The target is a bacterial DUF1732 domain-containing protein.

Target sequence: MGRVQTLLGDVEMDPVRIAQEVALMVDRLDCTEECVRLSAHIDQFRSLVEGPELAGRKLNFLLQEMNREANTIGAKSNDVEITRAVIVIKEEIERLREQVQNVE

Starting minibinder: PSKAELEREIKIYKKDIKNFKAMYAEVEDFHKKYPGYNAGISEALLRLIKAIIAHNKILLRKTEEAYAAN

Predicted structure:
Amino acid sequence: MGRVQTLLGDVEMDPVRIAQEVALMVDRLDCTEECVRLSAHIDQFRSLVEGPELAGRKLNFLLQEMNREANTIGAKSNDVEITRAVIVIKEEIERLREQVQNVE
Amino acid sequence: PSKAELEREIKIYKKDIKNFKAMYAEVEDFHKKYPGYNAGISEALLRLIKAIIAHNKILLRKTEEAYAAN
């Protein structure tokens, strides 16, 4: 807190303003890298499903990574609409896991 | 967030929506071509891709709104 107060353009900022600035940043956190990684994992998943051999362990690993990315996106947002959409994604990931388990 | 940062996010979300729509079409075409091959998995994957497209459309709309207000 004290170091942040002395590093800003004004000689000193009060802690309440700093806390408010941090809260605004948390509400608007950038999740684009998680979205990119989610995209890559889904593309890998599709390739395995459409390939000549169904690799159950690799598919399950990719589903775990997809769920991890979705959890991070949800945790970065205080927006109810985004959070609800992430819940739907997580539900569909779980349905996909159930299907993968049915194909031994 | 700066207008430049918002523009970067908009471009990423638009690109992701385009890519997921293309992937949806590819999975759908494969499923039609080979209807018995991993059909349950393909159907679940189509549902997941659609959910991701919907999520990215929400992100895009909110980011565009922030850009216009900035």

Every structure and binding outcome here comes from prediction, not measurement.

What happens to binding when the binder carries S42→V? Predicted binding deteriorates sharply relative to the parent, the best design so far. S42, in the binder's second helix, only grazes target V49, and with valine there is no reliable pose. Valine's branching near the backbone may suit this helix poorly.

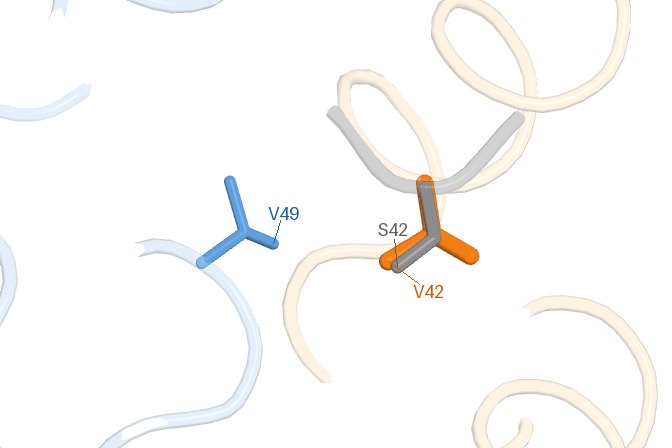
S42→V on the parent's pose near target V49, with the old side chain gray, the new one orange and target residues blue. In every panel, a dashed line is a polar contact in that particular model; the text follows the consensus of the predictions, so the two can differ.

Does L45→V + K62→L weaken the interaction? Yes, greatly, in the model. In the parent's second helix, L45 rests against target F45, R46 and L96, while K62 forms salt bridges with target D79 and E81. The variant docks differently, with V45 against target L38, I42 and I89, and L62 against V22. Either the shorter side chain or the lost charge could be responsible.

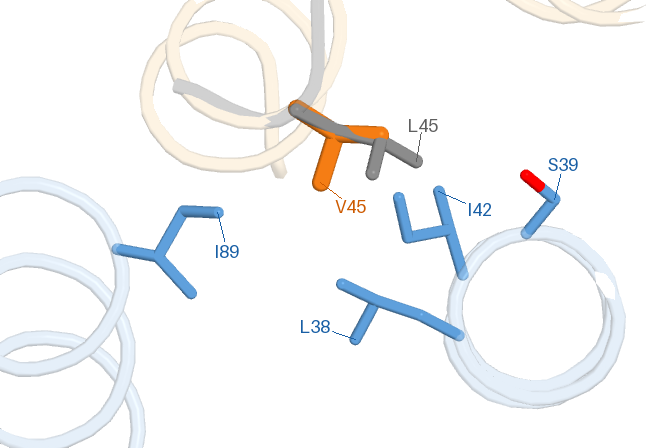
L45→V near target L38, S39, I42 and I89, with the parent overlaid on the variant's pose.

Would A51→L + I58→Q damage binding? It would; predicted binding suffers badly, and no pose is convincing. Along the parent's second helix, A51 sits against target I89 and I58 against target E81. Leucine may crowd a space suited to alanine, but its effect cannot be separated from the glutamine's.

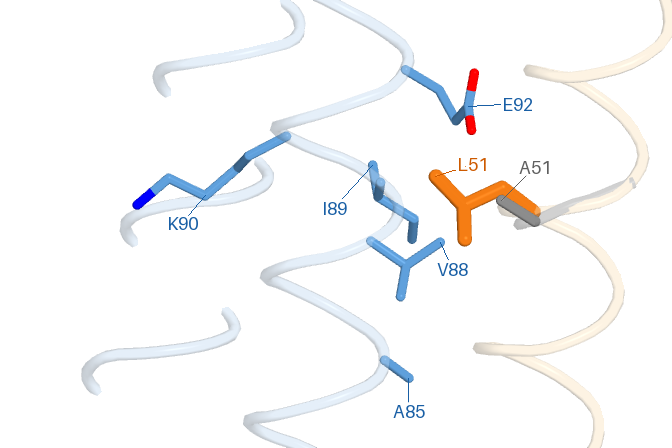
A51→L on the parent's pose near target A85, V88, I89 and E92.

How does binding respond to E26→F + G40→T? It probably deteriorates a great deal, and the binder's placement becomes uncertain. Phenylalanine cannot keep the salt bridge from first-helix E26 to target R46. Threonine adds bulk early in the second helix, where G40 just brushes target Q99. Either could matter.

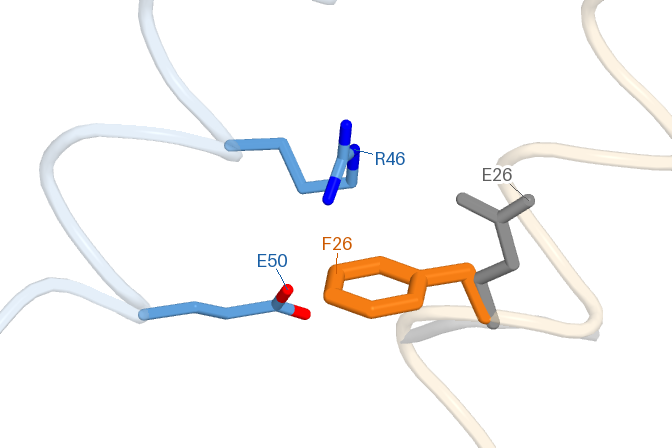
E26→F on the parent's pose near target R46 and E50.

Does E9→D + A44→P weaken the interaction? Yes, the predicted interaction is far weaker, with no dependable pose. First-helix E9 pairs with target R28, touches T32 and lies near negatively charged D30; aspartate keeps the charge on a shorter arm. A44 rests on target L96, and proline there could disrupt the second helix, though it is not tested alone.

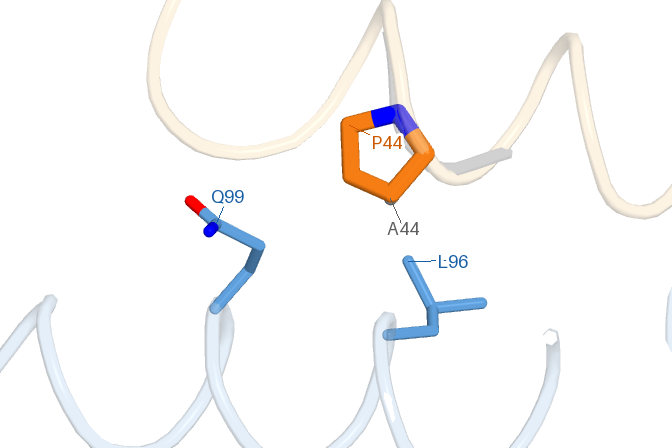
A44→P on the parent's pose near target L96 and Q99.

Would I41→S + K62→Y damage binding? It would, severely, according to the prediction, which finds no clear pose. Second-helix I41 nestles among target V49, Q99, V100 and V103, a largely nonpolar patch that small, polar serine would cover poorly. Tyrosine also removes the charge that pairs binder K62 with target D79 and E81, so the cause remains open.

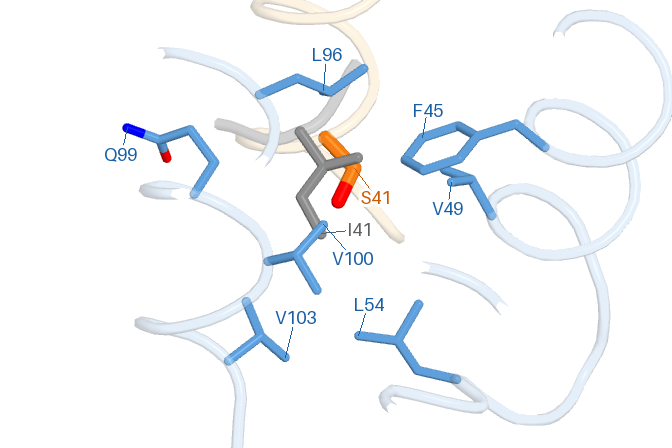
I41→S on the parent's pose near target V49, Q99, V100 and V103.

What happens to binding with G40→P? Predicted binding deteriorates sharply. The parent's glycine hardly meets target Q99, whereas proline lies against target E92 in a different pose. Given the earlier threonine variant too, this part of the second helix may need glycine's small size or flexibility.

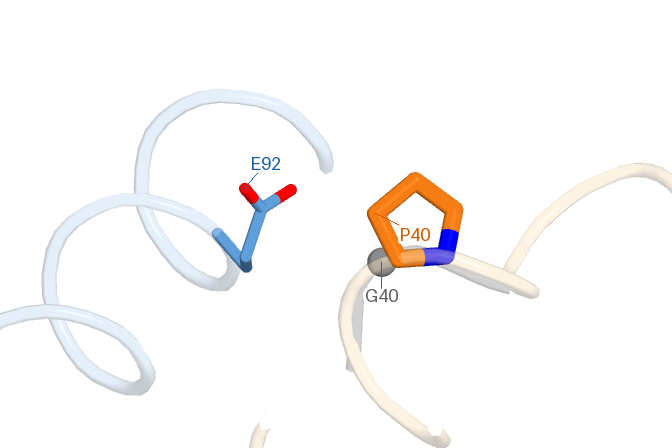
G40→P near target E92, with the parent overlaid on the variant's pose.

Does E9→Q weaken the interaction? No, the modelled interaction tightens, and this variant becomes the parent. Glutamine gives up the salt bridge to target R28 but lies against D30 and T32 without a negative charge. Relief of repulsion from D30 is a plausible reason, although binder E5 now comes near that aspartate. Binder Y13 gains a hydrogen bond to the backbone of target C31, while binder M23 and A51 lose contact with target R46 and I89, respectively.

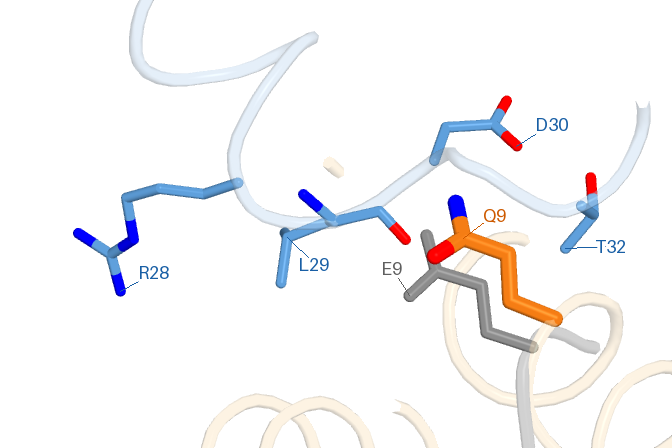
E9→Q near target R28, D30 and T32.

Would L48→I damage binding? It would; predicted binding suffers heavily, and no trustworthy pose emerges. L48, midway along the second helix, fits against target I42, E92 and I93. Isoleucine is the same size and similarly hydrophobic but branches closer to the backbone, which suggests that shape matters here.

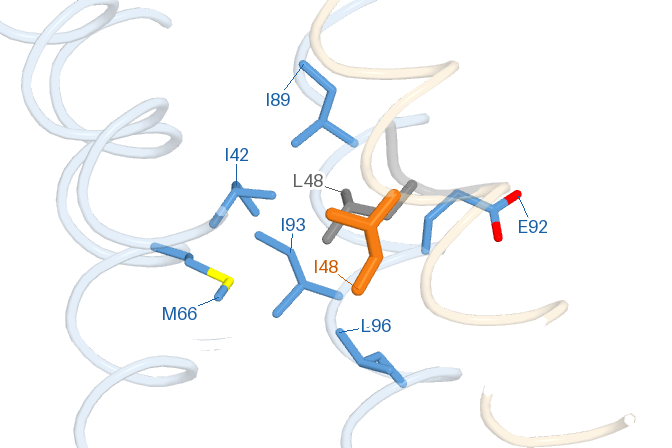
L48→I on the parent's pose near target I42, E92 and I93.

How does binding respond to Y37→F? It probably deteriorates. In the loop between the binder's helices, Y37 touches target E50 and hydrogen-bonds to the backbone of target G51. Phenylalanine lacks the hydroxyl and ends up against target F45 in another pose, so that polar group may help position this parent.

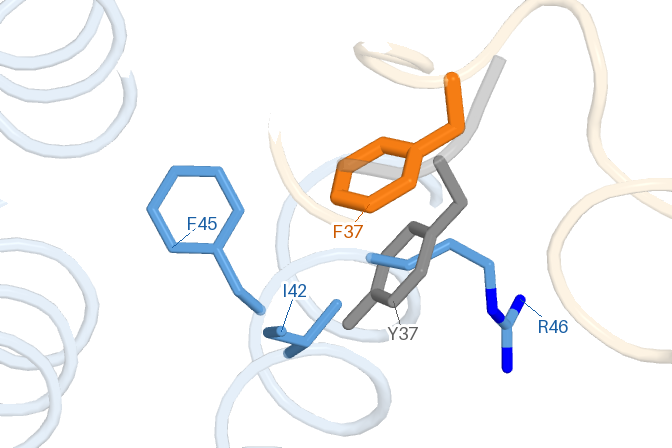
Y37→F near target I42, F45 and R46, with the parent overlaid on the variant's pose.

Does L45→F weaken the interaction? No, it is predicted to tighten, and the substitution joins Q9 in the parent. The ring keeps leucine's contacts with target F45, R46 and L96 and also reaches I42, apparently filling this mostly hydrophobic site better. Binder E26, I41 and A51 gain packing against target R46, F45 and I89, respectively, although binder Q9 leaves target D30 and binder Y13 loses its hydrogen bond.

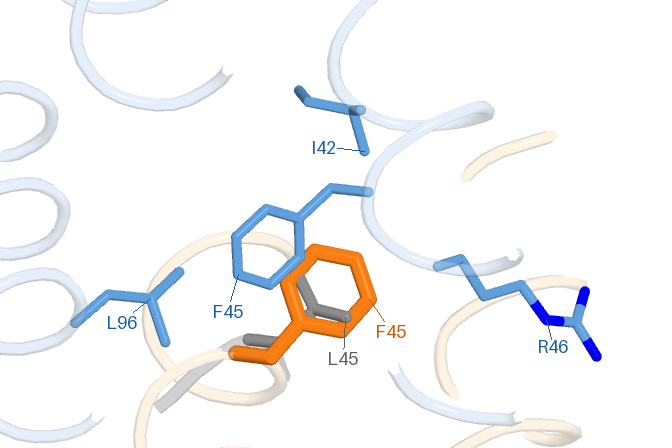
L45→F near target I42, F45, R46 and L96.

Would N38→L damage binding? It wouldn't; predicted binding is about level, and the parent is retained. Loop residue N38 hydrogen-bonds to the backbone of target V49 and touches L54. Leucine cannot make that bond and instead meets target F45, R46 and L96 in a different pose, so the similar outcome does not make the two residues interchangeable.

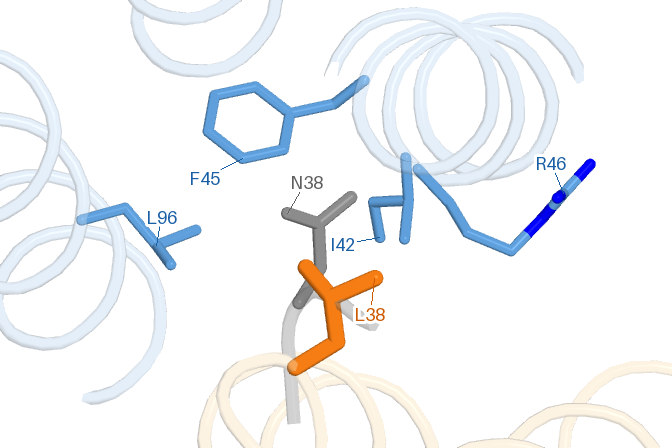
N38→L near target I42, F45, R46 and L96, with the parent overlaid on the variant's pose.

What happens to binding when the binder carries F45→W? Predicted binding deteriorates greatly. Tryptophan still touches target I42, F45 and R46 but trades L96 for V49. Binder V27 and I41 lose their packing against target R46 and F45, respectively, and binder N38 loses its hydrogen bond. The double ring seems to overfill the site and displace its neighbors.

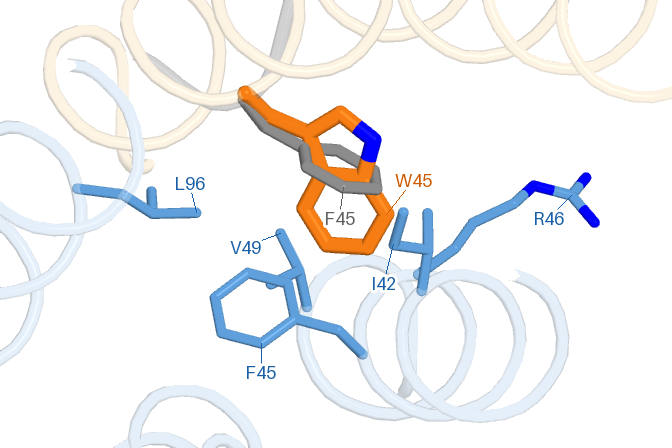
F45→W near target I42, F45, R46, V49 and L96.

Does I52→W weaken the interaction? Yes, drastically in the model, which cannot place the binder with confidence. Second-helix I52 sits in a hydrophobic cluster of target L38, I42 and I89, where there is probably too little room for tryptophan.

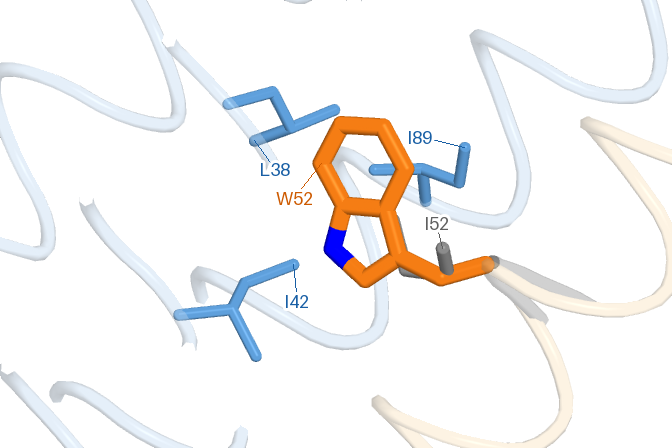
I52→W on the parent's pose near target L38, I42 and I89.

Would L59→W damage binding? It would; predicted binding suffers badly. L59, late in the second helix, touches target I82, and tryptophan extends to R28, C31 and C35 as well. However, binder I12 and V27 part from target T32 and R46, respectively, and binder Y37 loses its bond to target G51. The added bulk may gain local contact at the expense of the overall fit.

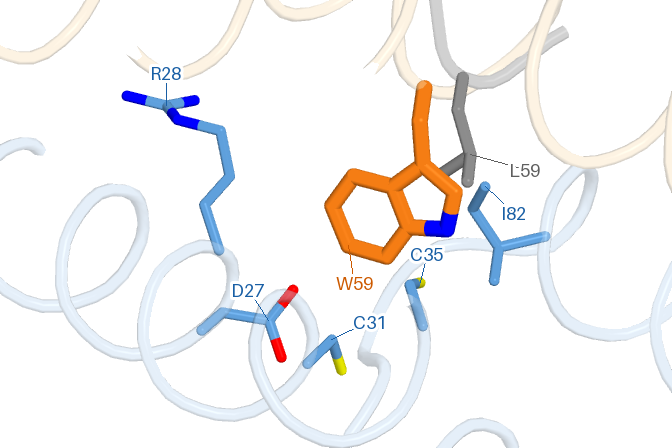
L59→W near target R28, C31, C35 and I82.

How does binding respond to F30→N + S42→K? It probably improves, and both substitutions are kept. In the binder's loop, asparagine replaces a ring lying against target E50 with a hydrogen bond to it, which plausibly suits a glutamate better. Binder K42 makes no lasting target contact where serine grazed V49. Binder Q9 now hydrogen-bonds to target T32, and binder Y34 settles against target E50 and G51, while binder Y37 and N38 lose their bonds to the target backbone. Neither substitution is tested alone, so neither can take the credit.

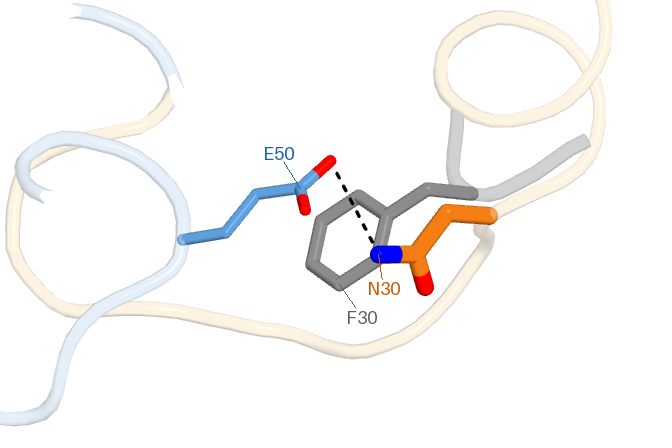
F30→N near target E50.

The best design overall carries E9→Q + F30→N + S42→K + L45→F. It has a confidently modelled interface and is predicted to bind far better than the starting design.

Final sequence: PSKAELERQIKIYKKDIKNFKAMYAEVEDNHKKYPGYNAGIKEAFLRLIKAIIAHNKILLRKTEEAYAAN

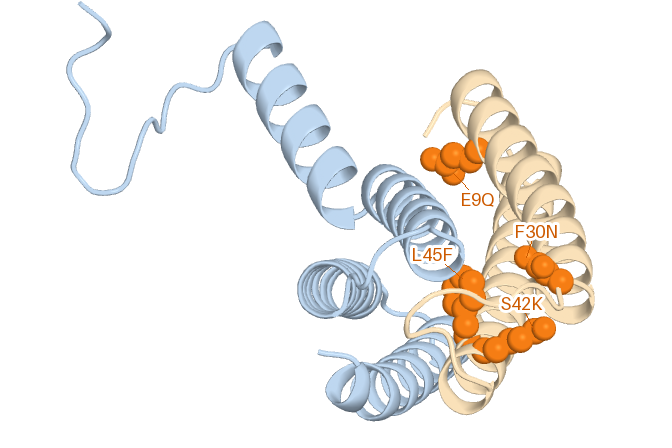
The final complex, with the target pale blue, the binder pale orange and side chains that differ from the start as orange spheres.

What does this target want from a binder? The predictions favor a closely fitted hydrophobic face on the second helix. Binder F45, L48 and I52 converge on target I42 and extend to L96, I93 and I89, respectively. Position 45 does best with phenylalanine, 48 prefers leucine to isoleucine, and 52 and 59 prefer their aliphatic side chains to tryptophan. Binder I41, A44, A51 and H55 continue this face, and F20 and M23 add packing from the first helix.

Around that core, the predictions favor polar partners: neutral glutamine at binder position 9 near target D30 and T32 and, less certainly, asparagine at 30 beside target E50, together with lysine at 42. The best design also keeps salt bridges from binder E26 to target R46, R47 to E92, R61 to E81, and K62 to D79 and E81, though none is tested in isolation. The substitutions to avoid are tryptophan at 45, 52 or 59, proline at 40, valine at 42, isoleucine at 48 and, at least in the parent where it was tried, phenylalanine at 37.